# Fitting a nanobody to a Tctex-type dynein light chain

A lone tryptophan sits on a helix of dynein light chain tctex-type 1 protein from *Tetrahymena thermophila*, at a site that also holds glutamines and several positively charged side chains. A nanobody against this site was mutated in successive trials. The structures and binding effects described here were all computed, and none was measured.

Target sequence: MGDTDKEYISEEVQKAIDDSVKQVFGIKDDSSQVTITYNKDKVNLWTQQIIDYTIRGLNKLGKHFKYCVTAILQQTNHAGISVQITAYQDTNTDGSLIQCYEINDIYAIVSVFAMAV

Starting nanobody: QVQLQESGGGLVQAGGSLKLSCTASGLAFDDYAMGWFRQIARKKREFVASISIGGSYTNYLDSVKGRFIISRDDAKNTLYLQMNSLKPEDTAVYYCAAAKYVGADLREEDVDYWGQGTQVTVSS

The two are predicted to dock like this:
């Protein structure tokens, strides 16, 4: 167990989020035709799945962090949205990331805050 | 080489139970959503049940809800289908399926790997 087990690396977190979003929306590659559109009866499930898959991917890194993951799925209607995240943290060890995805008529906004422990 | 091998099929009387197993090799089983499909003779293969990566989310064909229970054991690379209160219309070849990129519902076109199938026959 080396010093890198507590090092925040944004690329690893971004990959965990990217993979989770692709898995939930069925995106196999960049050329995939995604037919999913906003569905009020399914959006809570998709939101929970994105969070669960993101946490699972982060835990597979084997690093000593506690993670807070949030996700927002919004139907696009050309009204803007602004999402920000902050915390009292140790800036030498901790990190955060927000990723935004537009998939058909869905905005997916996923955030991770990682606090070294 | 990825292989999915089903077992546990057979002949059972109506009202009876069977438990199907599907053992996976050659893939990182815990990275895949898993499911069961069935094919009644000369008909399209139909979705029966699915279970998410990690096992927290399940979905069922309406006609099997409350009778069938899908589960997974990632330590054994094995998928299960407990089939209770079986009816003659459940007679089919049951296929194990693995899919990594699953949208809202597990669809046949999303499946990356298929098993060879196991026959389930329910007599009246």
């Amino acid at each position: 167990m080396g010093d890198t087990d507590k090092e925040y690396i944004s690329e690893e977190v971004q990959k965990a989020i990217d993979d989770s979003v692709k898995q939930v929306f069925g995106i196999k590659d960049d050329s995939s035709q995604v037919t999913i559109t906003y569905n009020k009866d399914k959006v809570n499930l998709w939101t929970q799945q994105i969070i669960d898959y993101t946490i699972r991917g982060l835990n597979k890194l084997g690093k000593h962090f506690k993670y807070c993951v949030t996700a927002i799925l919004q139907q696009t209607n050309h009204a803007g949205i602004s999402v920000q995240i902050t915390a009292y943290q140790d800036t030498n060890t901790d990190g955060s990331l927000i990723q935004c995805y537009e998939i058909n008529d869905i905005y997916a906004i996923v955030s991770v805050f990682a606090m070294a422990v | 080489q990825v292989q999915l091998q089903e077992s546990g099929g057979g002949l059972v009387q109506a009202g009876g139970s069977l438990k199907l197993s599907c053992t996976a090799s050659g893939l990182a089983f815990d990275d895949y959503a898993m499911g069961w499909f069935r094919q009644i003779a000369r008909k399209k293969r139909e979705f029966v049940a699915s279970i998410s990566i990690g096992g927290s989310y399940t979905n069922y064909l309406d006609s099997v809800k409350g009778r069938f229970i899908i589960s997974r054991d990632d330590a054994k690379n094995t998928l299960y289908l407990q089939m209770n209160s079986l009816k003659p219309e459940d007679t089919a070849v049951y296929y194990c399926a693995a899919a990594k990129y699953v949208g809202a519902d597990l669809r046949e076109e999303d499946v990356d790997y298929w098993g060879q199938g196991t026959q389930v026959t329910v007599s009246s």

Residues are numbered sequentially along each chain, without an antibody numbering scheme.

## The rim of CDR3

The first trial changed the nanobody's arginine 107 to glutamate. The arginine had only grazed target Thr35. Computed binding went down, and no reliable pose emerged. So faint a contact did not explain the loss, though the charge reversal may have unsettled the loop.

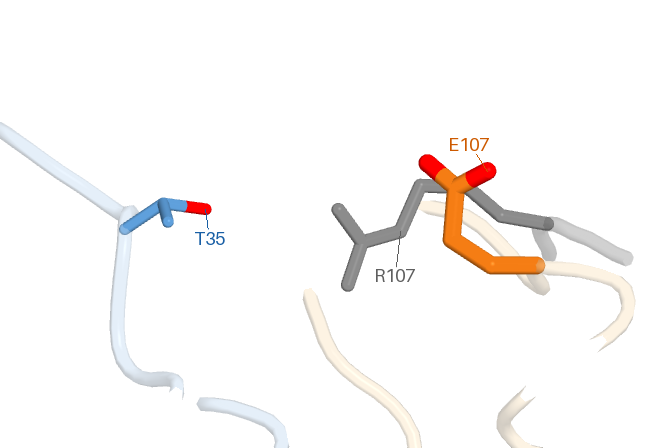
Arginine 107 to glutamate near target Thr35, with the old side chain gray, the new one orange and target residues blue. Here and below, any dashes link polar atoms that lie close in one sampled model; a bond that most other predictions lack is treated as absent in the text.

## CDR2 and the helix around Asp52

Next, the nanobody's tyrosine 57 was changed to tryptophan. The tyrosine had rested against target Leu45, Gln48, Gln49 and Asp52, hydrogen bonding to Asp52 and the Gln48 backbone. The variant ranked higher and became the best design so far. Trp57 covered the same four residues without either hydrogen bond, and the backbone of nanobody Asp30 lost its bond to target Arg56. The broader ring probably repaid these losses by burying more helix surface.

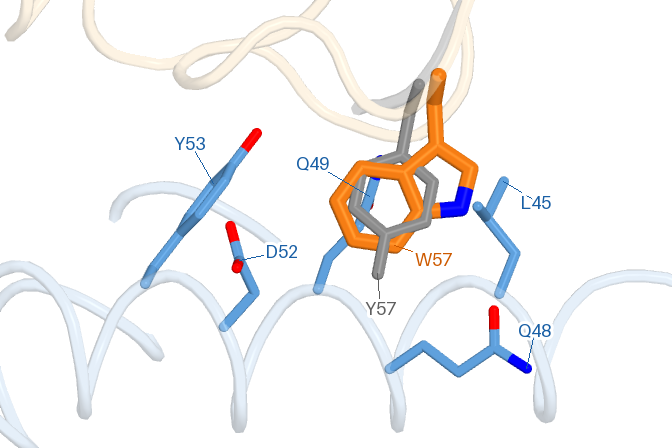
Tyrosine 57 to tryptophan beside target Leu45, Gln48, Gln49, Asp52 and Tyr53.

The neighboring serine 56, which had no lasting target contact, was mutated to lysine. Computed binding went up, and the mutation was kept alongside Trp57. Lys56 lay against target Asp52 and formed a salt bridge with it, while the Asp30 backbone bond returned. A long, positive side chain apparently suited an acid that Trp57 had left without a hydrogen bond.

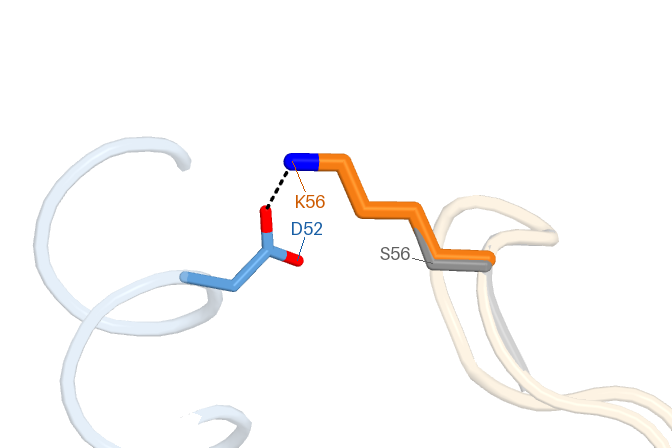
Serine 56 to lysine beside target Asp52.

## Around target Lys28 and Asp52

In CDR3, aspartate 110 had brushed target Lys28 and was changed to tryptophan. The design ranked far lower and could not be placed with confidence. Removing an acid near a lysine may have hurt, as may forcing a bulky ring into the loop.

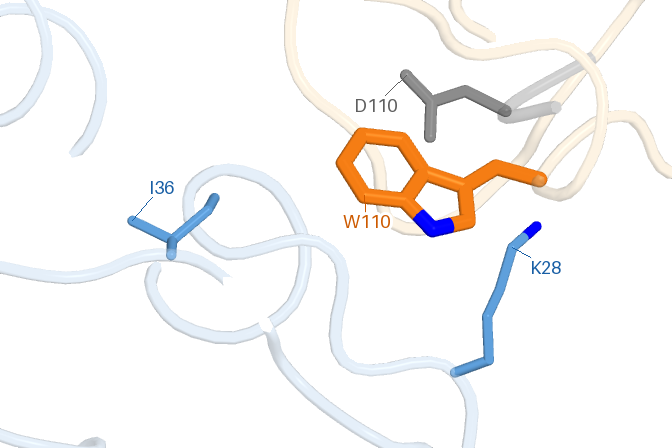
Aspartate 110 to tryptophan near target Lys28 and Ile36.

Another trial returned the nanobody's tryptophan 57 to tyrosine, replacing the ring that covered target Leu45, Gln48, Gln49 and Asp52. Computed binding went down. Tyr57 hydrogen bonded to Asp52 but did not pack against it, and a backbone bond between nanobody Gly103 and target Val24 disappeared. With Lys56 present too, ring area seemed to be worth more than a hydroxyl.

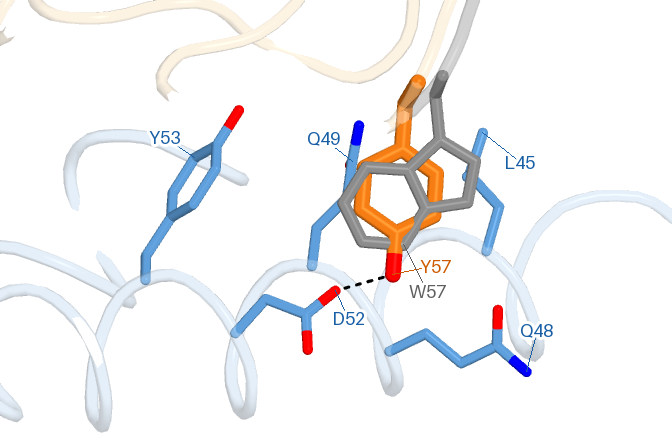
Tryptophan 57 to tyrosine beside target Leu45, Gln48, Gln49, Asp52 and Tyr53.

The nanobody's aspartate 112, which formed a salt bridge with target Lys28, was then mutated to glycine. This variant ranked lower. Gly112 made no persistent contact, and the Gly103–Val24 bond was again missing. The charge pair probably helped hold CDR3 against the target.

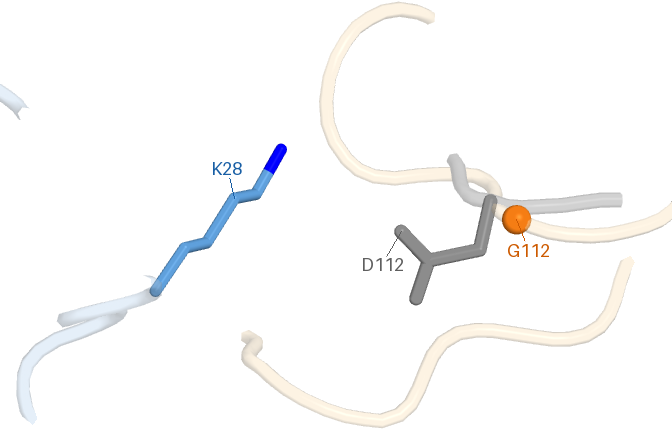
Aspartate 112 to glycine beside target Lys28.

## The two loops across the site

One trial combined lysine 56 to serine with tyrosine 101 to glycine. The lysine had paired with target Asp52, and the CDR3 tyrosine had nestled against target Lys22, Gln23, Gly26, Ile27 and Lys28, where a helix runs into a loop. Computed binding went down sharply, leaving no dependable pose. An earlier design with Ser56 and Trp57 had held its pose, so removing the tyrosine ring was the likelier cause of the collapse.

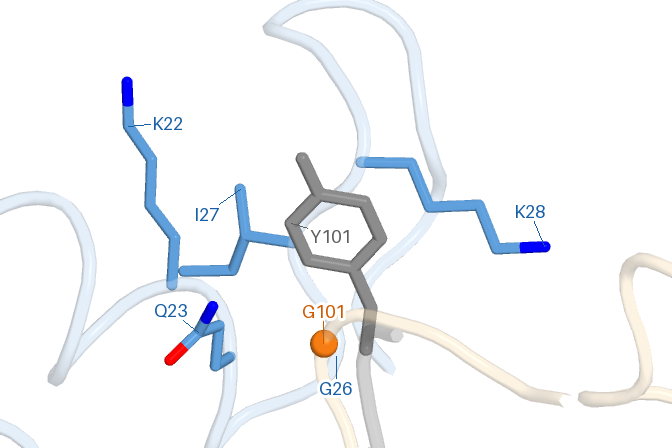
Tyrosine 101 to glycine, laid onto the earlier design's pose, with target Lys22, Gln23, Gly26, Ile27 and Lys28.

Glycine 54 of CDR2, in light contact with target Arg56, was changed to arginine. The result ranked far lower, and its placement was uncertain. Glycine fits tight spaces and allows unusual backbone angles, and a long side chain may have been incompatible with either need.

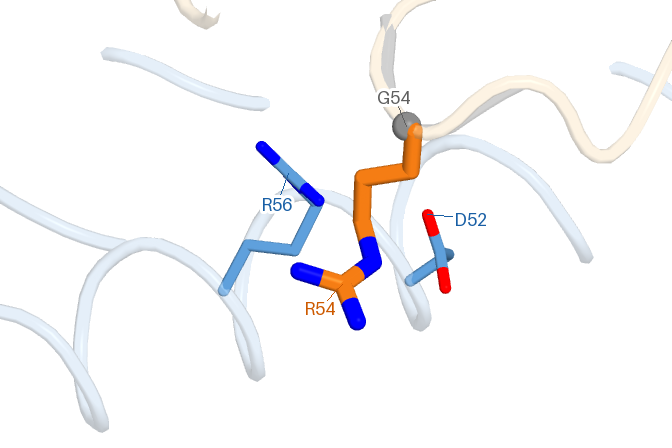
Glycine 54 to arginine, laid onto the earlier design's pose, with target Asp52 and Arg56.

Isoleucine 53 to threonine was then tried together with aspartate 112 to glutamate. The nanobody's isoleucine had leaned on target Tyr53 and Arg56, and its aspartate had paired with target Lys28. Computed binding went down steeply, with no trustworthy pose. One mutation shrank a nonpolar contact and the other lengthened an acid, and this trial could not separate their effects.

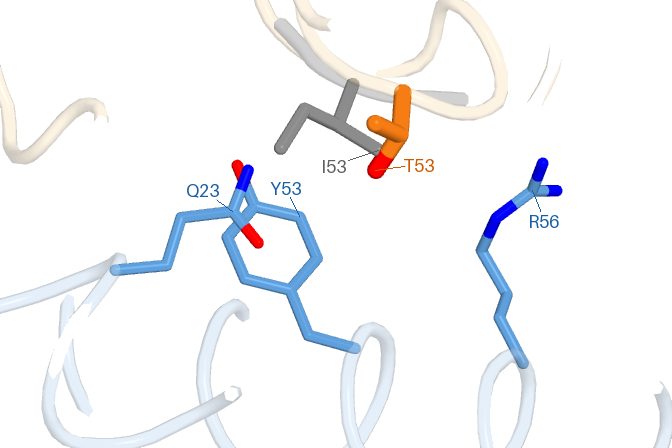
Isoleucine 53 to threonine near target Gln23, Tyr53 and Arg56.

## Beside target Trp46

The nanobody's alanine 104, which sat against target Lys42 and Trp46, was mutated to glutamate. The ranking hardly moved, and the alanine stayed. Glu104 only skimmed Trp46, while both the Gly103–Val24 bond and the salt bridge from nanobody Asp105 to Lys42 were lost. The contacts did not explain why this cost so little.

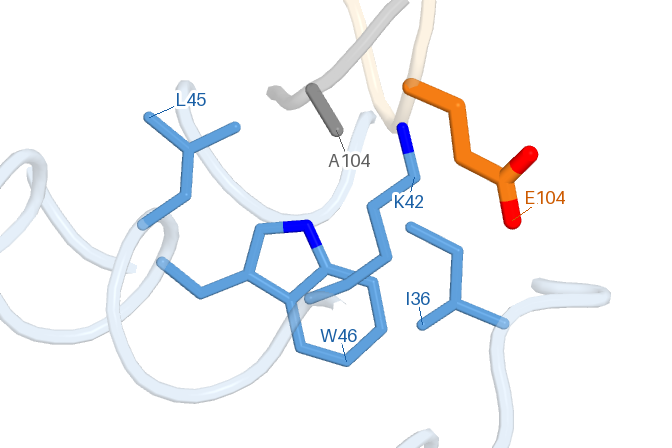
Alanine 104 to glutamate among target Ile36, Lys42, Leu45 and Trp46.

## The CDR2 turn

Returning to the nanobody's glycine 54 and its glancing contact with target Arg56, the next trial changed it to glutamate. Computed binding went down by a large margin, and no convincing pose was found. An acid might have paired with Arg56, but both charges had now fared badly, which pointed toward size or backbone shape.

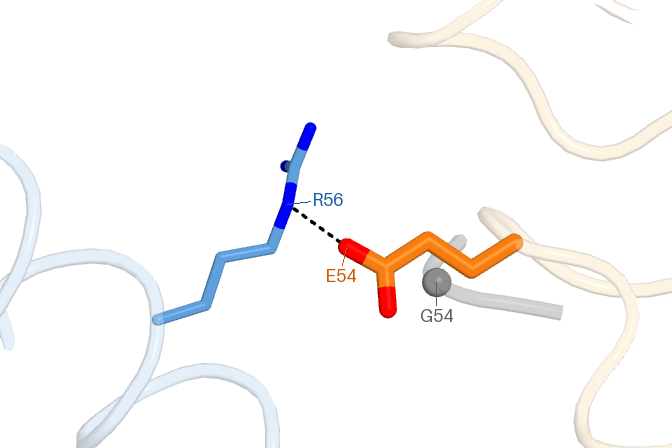
Glycine 54 to glutamate near target Arg56.

The same glycine 54 was also changed to threonine, which is small and uncharged. It too ranked far lower, without a reliable pose. Three dissimilar replacements with one outcome suggested that the turn needed glycine's flexibility or its lack of a side chain.

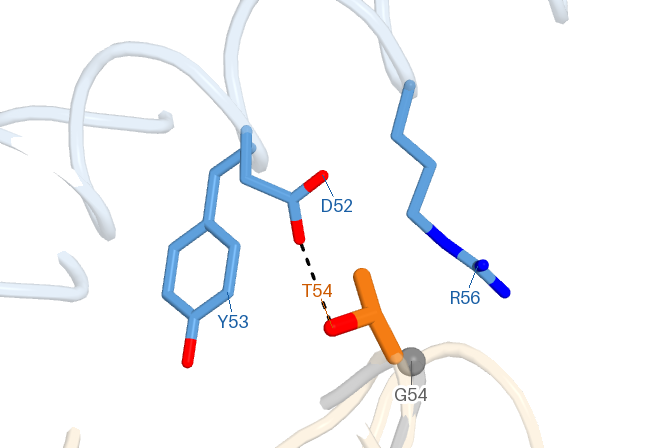
Glycine 54 to threonine near target Asp52, Tyr53 and Arg56.

The nanobody's lysine 56, partner of target Asp52, was mutated to leucine. Computed binding went down. Leu56 scarcely reached Asp52, and the backbone bonds from nanobody Asp30 and Gly103 were lost. Since serine had also ranked below lysine, the advantage probably lay in reach combined with positive charge.

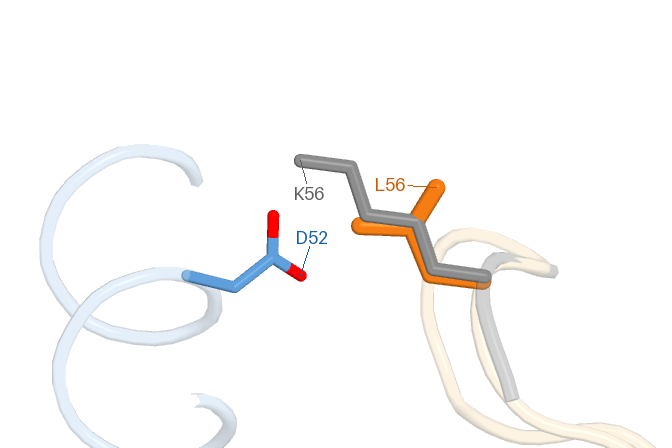
Lysine 56 to leucine beside target Asp52.

Isoleucine 53 to threonine was next tested alone, replacing the side chain that pressed on target Tyr53 and Arg56. The design ranked far lower. Thr53 made only faint contact with those residues and target Gln23. Elsewhere in the nanobody, Asp30 lost its backbone bond, Lys56 stopped packing on target Asp52, and Tyr101 drew away from target Gly26. Isoleucine's nonpolar bulk apparently seated the wider interface, and its loss was enough to explain a large drop in the earlier double mutant.

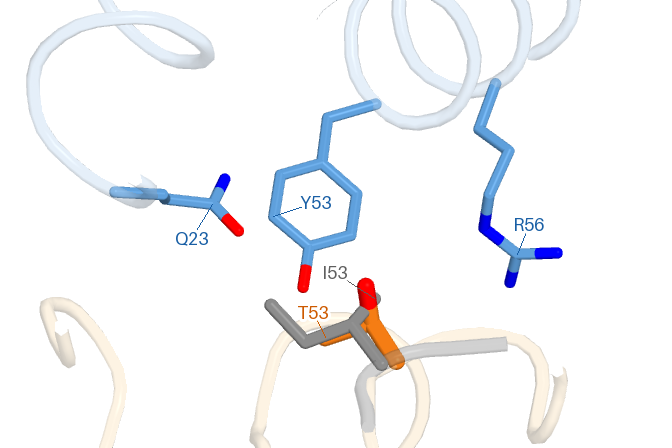
Isoleucine 53 to threonine near target Gln23, Tyr53 and Arg56.

## CDR3 and the base of CDR2

The nanobody's tyrosine 101, spread across target Lys22, Gln23 and Gly26 through Lys28, was changed to leucine. A large fall in computed binding followed. Leu101 merely brushed Gln23 and Ile27, and both the Gly103–Val24 bond and the Asp112–Lys28 salt bridge vanished. Together with the glycine variant, this suggested that the patch needed a broad ring and that hydrophobicity alone was insufficient.

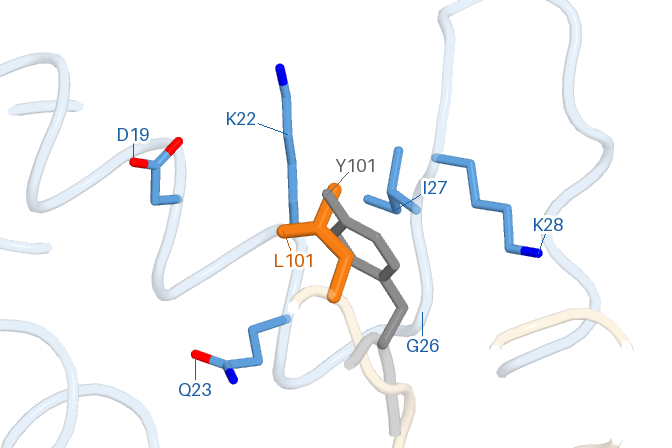
Tyrosine 101 to leucine among target Asp19, Lys22, Gln23, Gly26, Ile27 and Lys28.

Serine 52 to methionine was paired with glutamate 108 to proline. The nanobody's serine had lightly touched target Gln49 and Tyr53, while its glutamate had no regular contact. The pair ranked higher, and both mutations entered the best design so far. Met52 touched the same residues just as lightly and Pro108 stayed clear of the target, but nanobody Lys100 now rested on target Gln23. Methionine may have filled space or proline may have stiffened CDR3, though neither was tested alone.

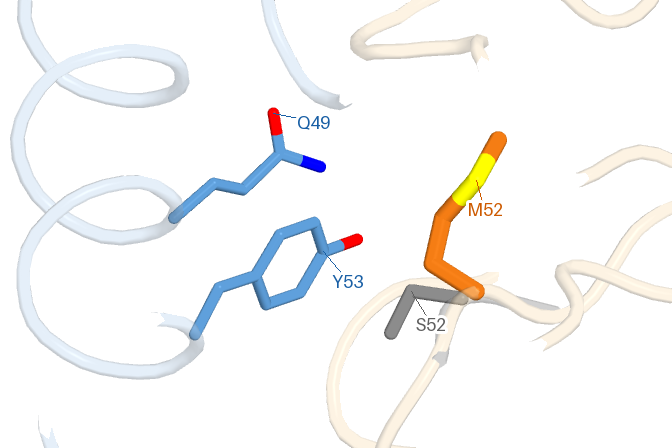
Serine 52 to methionine near target Gln49 and Tyr53.

Methionine 52 to glutamine was then combined with aspartate 105 to isoleucine. The methionine had grazed target Gln49 and Tyr53, and the aspartate had formed a salt bridge with target Lys42. Computed binding went down heavily, and the pose became unreliable. Either mutation could have been responsible, and the alanine 104 variant had lost that same bridge at little cost.

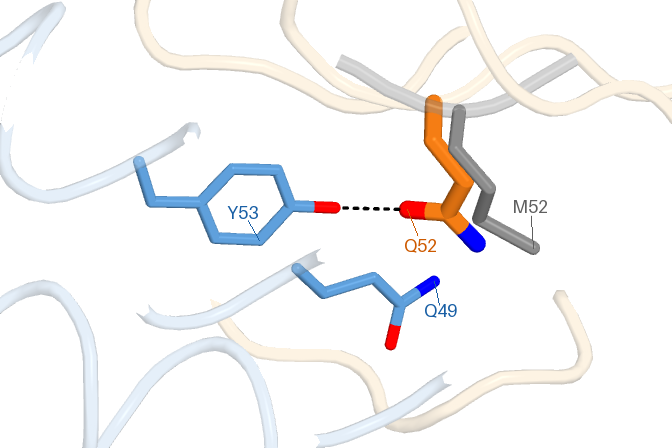
Methionine 52 to glutamine near target Gln49 and Tyr53.

## The whole interface

The best design overall carried Met52, Lys56, Trp57 and Pro108. It ranked far higher than the starting nanobody, with a moderately confident predicted interface.

Final nanobody: QVQLQESGGGLVQAGGSLKLSCTASGLAFDDYAMGWFRQIARKKREFVASIMIGGKWTNYLDSVKGRFIISRDDAKNTLYLQMNSLKPEDTAVYYCAAAKYVGADLRPEDVDYWGQGTQVTVSS

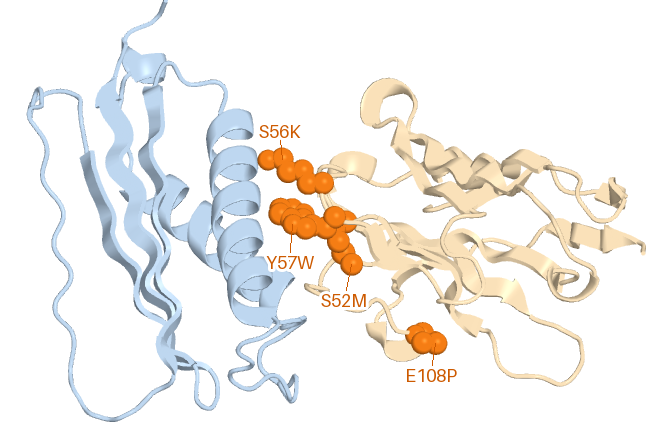
The final complex, with the target pale blue, the nanobody pale orange and side chains that differ from the start as orange spheres.

The predictions favored a binder with three packing anchors: Tyr101 on the target's helix-to-loop junction, Ile53 against target Tyr53 and Arg56, and Trp57 along the helix from target Leu45 to Asp52. Smaller side chains ranked lower at each. They also favored a long positive residue at binder position 56 for target Asp52, and an acid at 112 for target Lys28. Met52 and Pro108 were supported only as a pair.

In the final model, binder Asp30 and Asp31 also paired with target Lys60, and Asp105 with target Lys42, while the backbone of Val102 and Gly103 bonded to target Gln23 and Val24. None of these residues was mutated on its own.

The predictions argued against replacing binder Gly54, reversing the charge at 107 or putting a bulky ring at 110. All three positions made little contact with the target, yet each was sensitive to mutation.